# Minibinder substitutions against a Stenotrophomonas DUF2971 domain-containing protein

The target was a DUF2971 domain-containing protein from Stenotrophomonas.

Target sequence: MDRAWVQKVISVLSVARRSDLTFYDAIEARGANLPSKLYKLRGCTDFSFENLANATIHLSPASEFNDPYDTAFCADPGFLSRNSFVFGAPDNNNADDRLQQGSAPPNSLSVLVDELRDSYKICSFTERLDSILMWSHYADNHRGFAMEYDFTTCHRNDYPSLCLWPVAYTDCLLDITEVLAAAMNDKDDVNHAFTMAASLCKARDWTYEQEWRIVYPDDRTRRCMALPAPLKAVHLGARISADNALRIRDICAASGIPVHTMALSRQEYRMESHLPAG

Starting minibinder: MKESISVKLEKGTFAEMFEAMFILLQLLFNSEEEKYKELGKNYYPAEFNLTTDEDGDLYMVMQLKKKKQ

In silico complex, binder last:
Amino acid sequence: MDRAWVQKVISVLSVARRSDLTFYDAIEARGANLPSKLYKLRGCTDFSFENLANATIHLSPASEFNDPYDTAFCADPGFLSRNSFVFGAPDNNNADDRLQQGSAPPNSLSVLVDELRDSYKICSFTERLDSILMWSHYADNHRGFAMEYDFTTCHRNDYPSLCLWPVAYTDCLLDITEVLAAAMNDKDDVNHAFTMAASLCKARDWTYEQEWRIVYPDDRTRRCMALPAPLKAVHLGARISADNALRIRDICAASGIPVHTMALSRQEYRMESHLPAG
Amino acid sequence: MKESISVKLEKGTFAEMFEAMFILLQLLFNSEEEKYKELGKNYYPAEFNLTTDEDGDLYMVMQLKKKKQ
């Protein structure tokens, strides 16, 4: 899958002092490339069954993610060094560099990363239903299930139309040197859309996830939200227990949602979804 | 002549700034108030700036760009 268009979206969102591109250009590019199917993989728990039954999602702050690089950003080491009075040491290690957090300047890069990570909450979706690794990682070693959503039917005033974005996969962290330089020169010249771009950058090793994120302001009081995108199908993991399969089928029957079963492909390293005849 | 809409911030934290950007987009695209509906017909969002007024009050400002005729 070609995600080159995502880098263009990130560049539009991260420009400190603008080009001819606008935030609306990013919205249009997203809309032109929104897939008709996005999946959320879950283990079988009372909480995930409640999300399924109530058509809700759970959003988590970025500080709870397992990848210490997720949502991090960097600046040019020379720039940081020349301005070390303001920003502290030119360092981009996340949690491990927080040894002197209480003594760090307020604008140190590590403090900015922490503050940004605490400002929003995320729910992750994937374009992929066939990934062996994703079923292992996110669906309790193939014992869980996947929910299939169609975000293309969301109306303009549904919140996913404003905050569902693709993840950009790169070898390098998002570089905010120009944003920092603009902020030092004239605070009013900073385009704060870069904060959204920072939430969407991930290491190239994760490219197989083909992730999309709902990125929503975190007010610390609401972590479950109604999801207006229709649930089109549920896909049971290849190792799901009979009891959990029955429970999911009962929940889905109440809303007329078809239930598929995942199986191993006979010839390729991928999972396949099959709709039972009865 | 530039058009914009703004939201006042209390502390200027990243959380306030992110929420303000979301509120401003909702106002432009989804408000029932005639002022914002008229703006949404004629303008789209360009960028988000932080500004301070004469009284020292802090605002997130969404700059608008006029749609084609």

Every structure and effect described here came from computational prediction rather than measurement.

## Phe18 to Leu

The first candidate changed binder Phe18 to Leu, and the predicted result was a gain in binding over the starting design. In the first helix, leucine touched the same mostly hydrophobic target residues as phenylalanine: Tyr120, Met196, Val215, Tyr216 and Pro217. The smaller side chain may have let the helix settle better, since binder Phe14 now reached target Tyr120 and binder Met21 reached target Ala193. This candidate became the reference, the best design so far and the basis for further substitutions.

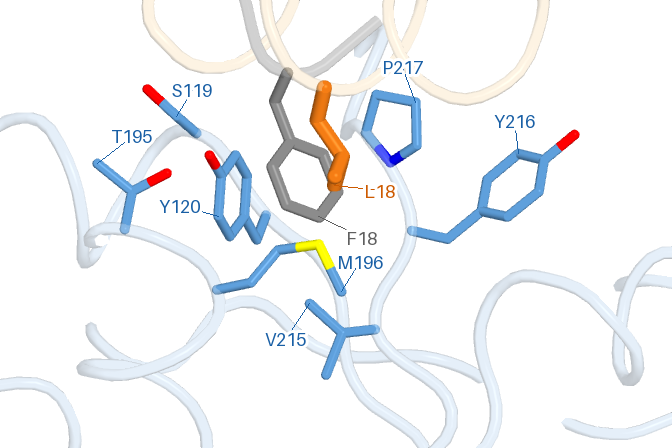
Phe18 to Leu, with the old side chain in gray, the new one in orange and target residues, including Tyr120, Met196 and Val215, in blue. Here and below, any dashes link polar atoms that lie close in one sampled model; the text counts only contacts that most of the models share.

## Glu47 to Tyr

As a variant of the reference, Glu47 to Tyr was predicted to be a stronger binder. The glutamate, on the second strand, had only grazed target Ala16 and Arg17, whereas tyrosine rested against target Asn191. The backbone of binder Phe48 also regained a hydrogen bond to that asparagine, suggesting that the broad ring helped seat the strand. Tyr47 joined Leu18 in the reference.

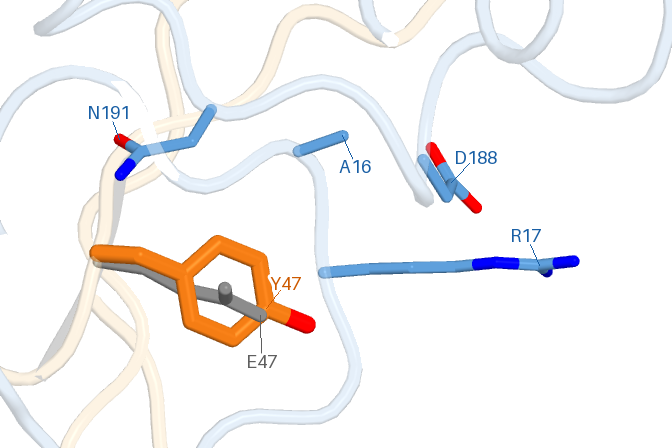
Glu47 to Tyr, with target Ala16, Arg17, Asp188 and Asn191.

## Glu19 to Leu

The computed effect of Glu19 to Leu on binding was unfavorable. Both side chains at this helix position touched only target Pro217, so the added hydrophobicity found no new partner. Meanwhile, binder Leu18 lost contact with target Met196 and Val215, which may explain the setback. The substitution was dropped.

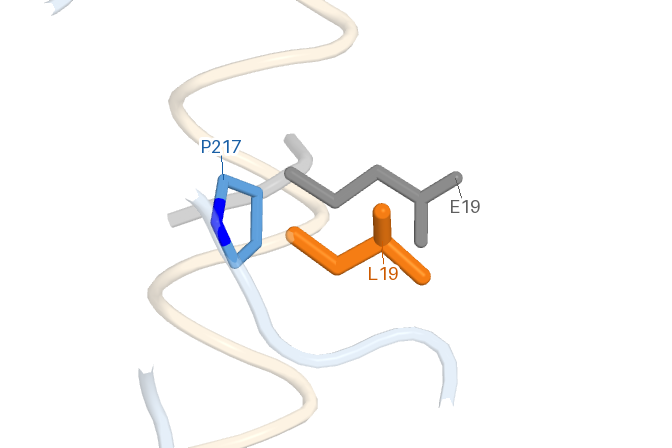
Glu19 to Leu beside target Pro217.

## Leu25 to Ile and Phe29 to Lys

Modelling Leu25 to Ile with Phe29 to Lys suggested much poorer binding. In the reference helix, Leu25 lay against target Phe23 and Leu162, and Phe29 against target Ile27. The candidate could not be placed reliably on the target. Isoleucine's branch near the backbone or lysine's charge could each have disturbed this nonpolar patch, but their effects were not separated. Neither was kept.

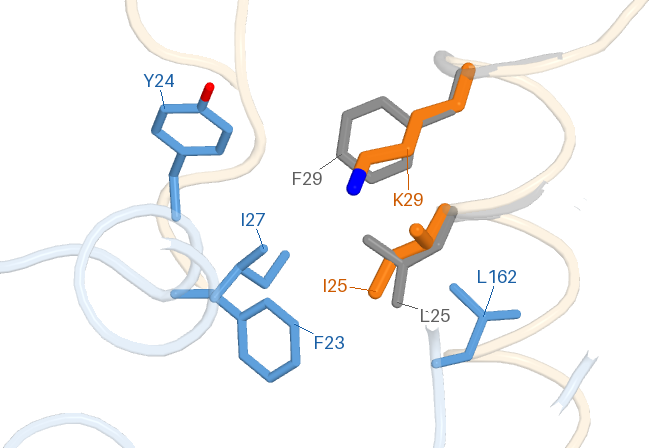
Leu25 to Ile and Phe29 to Lys, overlaid on the reference pose, with target Phe23, Tyr24, Ile27 and Leu162.

## Ala46 to Pro

Introducing Ala46 to Pro was expected to make binding far weaker. Ala46, on the second strand, touched target Thr22 and shared a backbone hydrogen bond with target Phe23. Proline has no amide hydrogen and restricts backbone shape, so it plausibly broke this pairing, although no dependable complex emerged to show it. Alanine stayed.

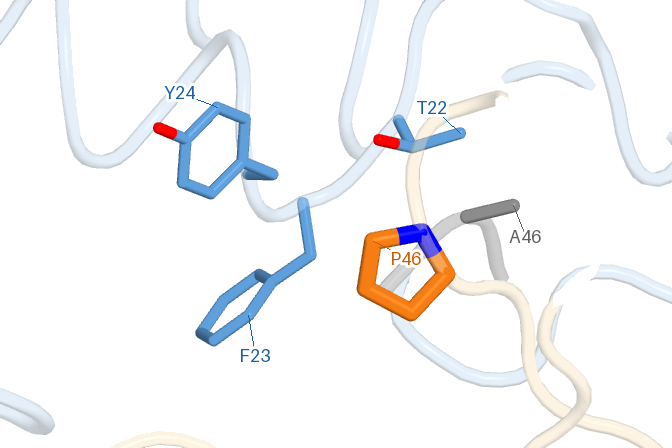
Ala46 to Pro, with target Thr22, Phe23 and Tyr24.

## Ala15 to Ser

Carrying Ala15 to Ser, the modelled complex appeared less stable than the reference. Serine preserved this helix position's contact with target Ser119 and added a hydrogen bond to the backbone of target Asp218. However, binder Phe14, Leu18 and Met21 lost their respective contacts with target Tyr120, Val215 and Ala193. The new bond apparently did not repay the looser packing, and alanine was retained.

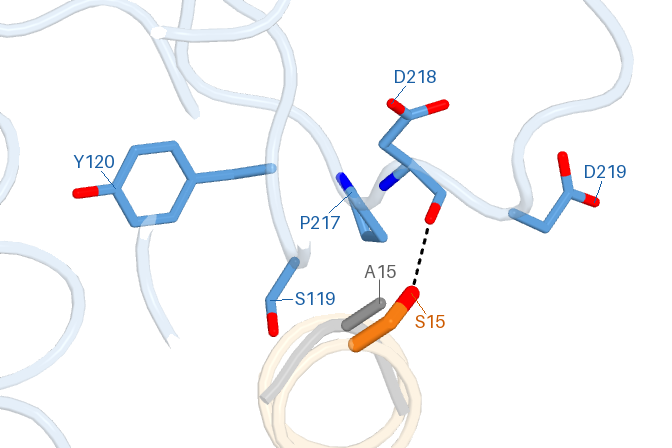
Ala15 to Ser, with target residues including Ser119, Tyr120 and Asp218.

## Leu18 to Phe and Ala46 to Lys

Leu18 to Phe was examined together with Ala46 to Lys, and the result was a large loss of predicted binding. The restored phenylalanine touched target Thr195 in place of Tyr216, and binder Met21 parted from target Ala193 and Met196. Lys46 kept alanine's contact with target Thr22 and its backbone bond to target Phe23. The earlier preference for leucine suggested that the reversal contributed, but lysine's share remained unknown. The reference was unchanged.

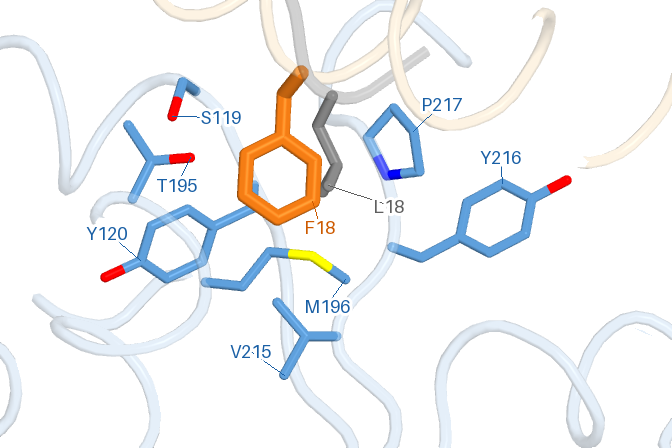
Leu18 to Phe, with target residues including Tyr120, Thr195, Met196 and Tyr216.

## Glu19 to Val

The Glu19 to Val candidate was predicted to be a weaker binder than the reference. Valine still touched target Pro217, but binder Leu18 lost target Val215 and Tyr216, and binder Lys2 came near the similarly charged target Arg18. As with leucine at position 19, the cost may have lain in disturbing the neighboring Leu18. Valine was not adopted.

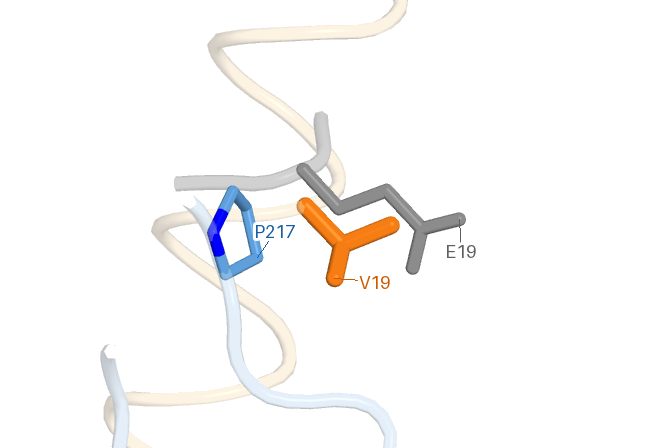
Glu19 to Val beside target Pro217.

## Leu25 to Phe

For Leu25 to Phe, the predicted effect on binding was strongly unfavorable. Leucine had fitted between the binder helix and target Phe23 and Leu162, where a larger, rigid ring may have lacked room. The candidate's position on the target was too uncertain to confirm this. Leucine remained.

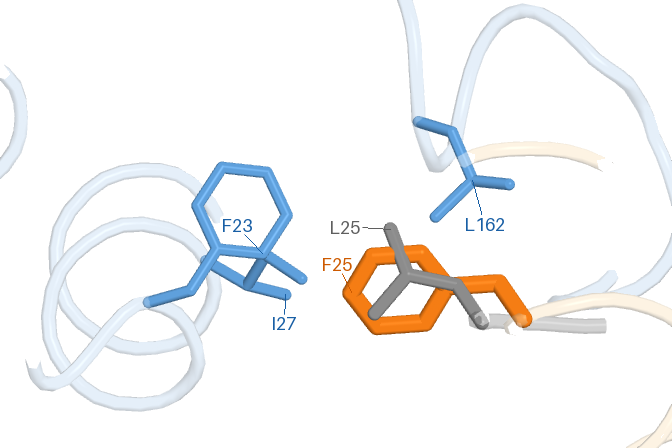
Leu25 to Phe, with target Phe23, Ile27 and Leu162.

## Glu19 to Ala and Phe22 to Tyr

Predictions for Glu19 to Ala with Phe22 to Tyr suggested better binding. In the helix, Ala19 still touched target Pro217. Tyr22 kept the ring contacts with target Leu162, Cys163, Tyr216 and Pro217 and added a hydrogen bond to the backbone of target Val215. A hydroxyl that finds a partner while its ring stays packed is a plausible benefit, but neither substitution was tested alone. Both entered the reference, although binder Met17 and Met60 lost contact with target His192.

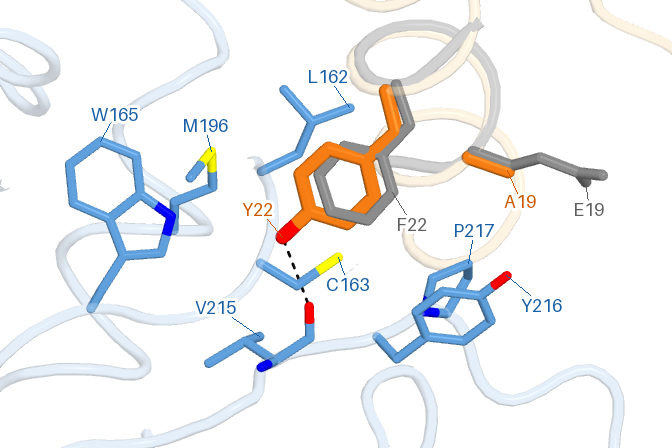
Glu19 to Ala and Phe22 to Tyr, with target residues including Leu162, Cys163, Val215 and Pro217.

## Tyr44 to Lys and Pro45 to Arg

Adding Tyr44 to Lys and Pro45 to Arg was expected to weaken binding greatly. On the second strand, Tyr44 had lain against target Thr22 and Tyr24. Pro45 had touched target Phe23 and Tyr24, with a backbone hydrogen bond to the latter. No convincing binding arrangement was found, perhaps because flexible, charged side chains replaced rings that suited this aromatic surface. The pair was discarded.

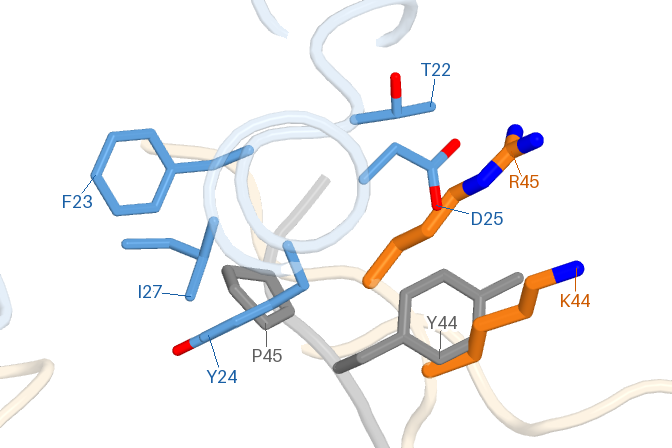
Tyr44 to Lys and Pro45 to Arg, with target residues including Thr22, Phe23 and Tyr24.

## Phe48 to Gln

With Phe48 to Gln, the predicted complex appeared far less stable than the reference. This strand residue had bridged two target segments, touching Phe23 while its backbone bonded to Asn191 and His192. Glutamine could in principle make the same backbone bonds, so losing the hydrophobic ring was the likelier cause, though the candidate's own contacts could not be determined reliably. Phenylalanine was kept.

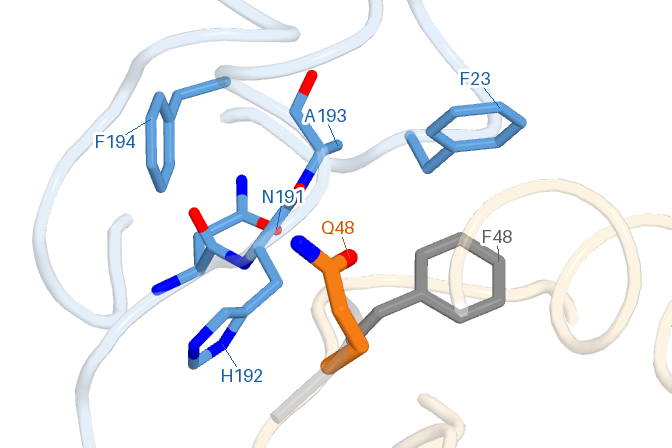
Phe48 to Gln, overlaid on the reference pose, with target residues including Phe23, Asn191 and His192.

## Phe14 to Lys and Ala19 to Trp

Binding was next computed for Phe14 to Lys with Ala19 to Trp, and the result was a large loss. Phe14, in the helix, had nestled against target Leu112, Glu115, Leu116 and Thr195. Lysine only skimmed the surface, despite the opposite charge of target Glu115. Trp19 touched target Tyr216 as well as Pro217, while binder Tyr22 lost its contact with that tyrosine. Both a missing anchor and crowding could have contributed, and neither substitution was carried forward.

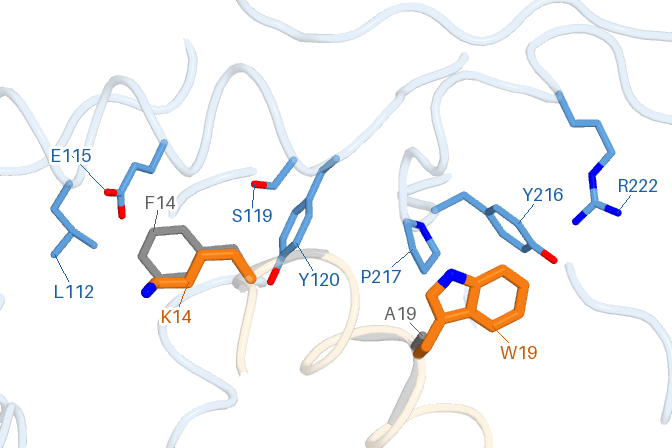
Phe14 to Lys and Ala19 to Trp, with target residues including Leu112, Glu115, Tyr216 and Pro217.

## Leu18 to Thr

Leu18 to Thr gave a weaker predicted binder than the reference. Threonine still touched target Tyr120 and hydrogen-bonded to the backbone of target Ser119, but no longer reached target Met196, Val215, Tyr216 or Pro217. Binder Tyr22 also lost its bond to target Val215. Threonine seemed too short and polar for this pocket, and leucine stayed.

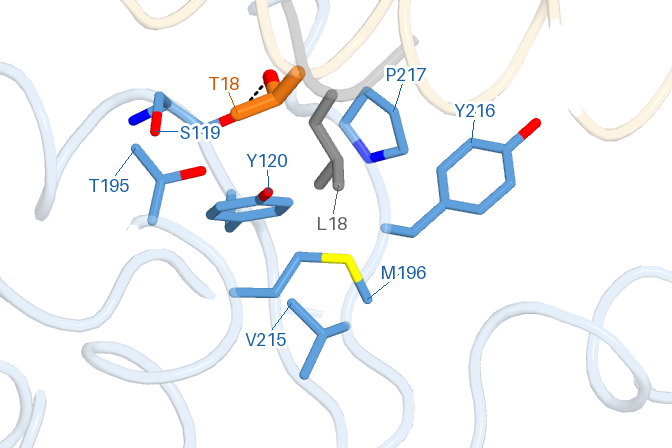
Leu18 to Thr, with target residues including Ser119, Tyr120, Met196 and Val215.

## Phe14 to Val

The modelled effect of Phe14 to Val on binding was highly unfavorable. Valine kept target Glu115 and Leu116 and picked up target Ser119, but lost target Leu112 and Thr195. Binder Leu18 also came away from target Met196, Val215 and Tyr216. Hydrophobicity alone therefore seemed insufficient at position 14, where the ring's reach may have helped position the helix. The substitution was rejected.

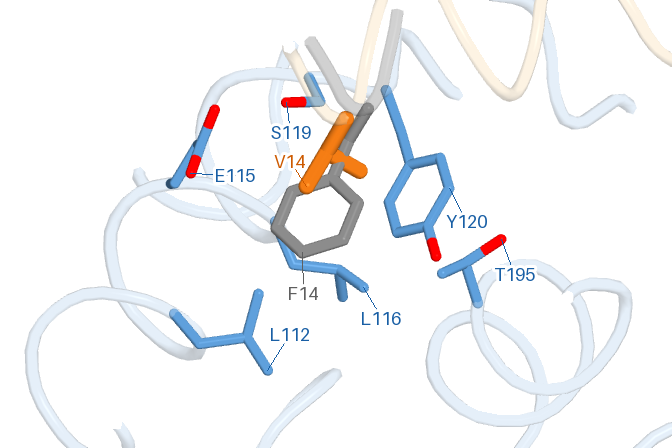
Phe14 to Val, with target residues including Leu112, Glu115, Leu116 and Thr195.

## Pro45 to Leu

Modelling Pro45 to Leu pointed to much poorer binding. Proline had sat against target Phe23 and Tyr24, whereas the leucine candidate had no well-defined place on the target. Because leucine is also nonpolar, proline's compact shape or its restraint of the backbone may have been what mattered. Proline was retained.

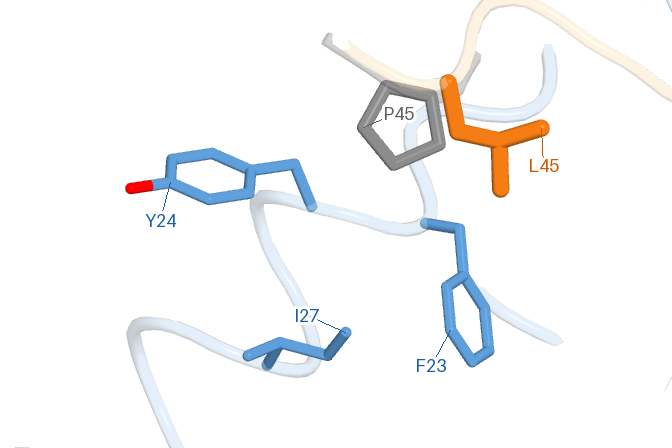
Pro45 to Leu, with target Phe23, Tyr24 and Ile27.

## The final design

The best design combined Phe18 to Leu, Glu19 to Ala, Phe22 to Tyr and Glu47 to Tyr. Its interface was modelled with confidence, and its predicted binding was far better than that of the starting design.

Final sequence: MKESISVKLEKGTFAEMLAAMYILLQLLFNSEEEKYKELGKNYYPAYFNLTTDEDGDLYMVMQLKKKKQ

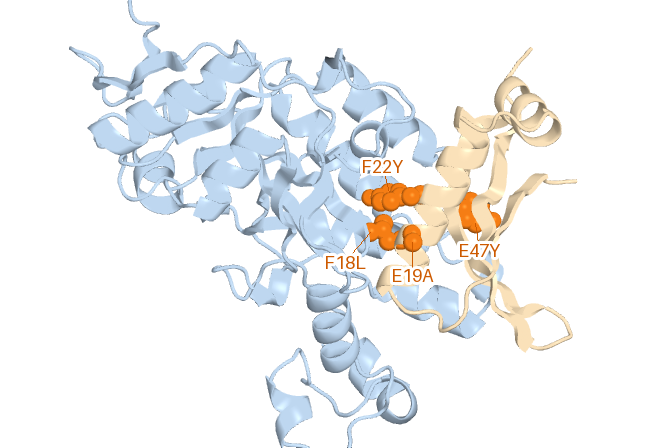
The whole final complex, with the target in pale blue, the binder in pale orange and the side chains that differ from the start as orange spheres.

## What the predictions favored

Along the binder helix, the predictions favored closely sized hydrophobic side chains: a large ring at position 14, leucine at 18 against target Met196 and Val215, and leucine at 25 against target Phe23 and Leu162. A small alanine at 19 and a hydrogen-bonding tyrosine at 22 were favored as a pair. Binder Phe29 extended the nonpolar face, though it was never changed alone.

On the second strand, they favored proline at 45, alanine at 46 and phenylalanine at 48, all making backbone hydrogen bonds to the target, plus tyrosine at 47 against target Asn191 and Arg18. Binder Tyr44 covered target Tyr24, but its contribution was not isolated.

The predictions argued against proline at 46, leucine or valine at 19, and any of the tested replacements at 14, 25, 45 and 48. Candidates that put positive charges on the nonpolar patches fared badly, though each carried two substitutions. Serine at 15 and threonine at 18 were also disfavored, each gaining a hydrogen bond while giving up hydrophobic packing.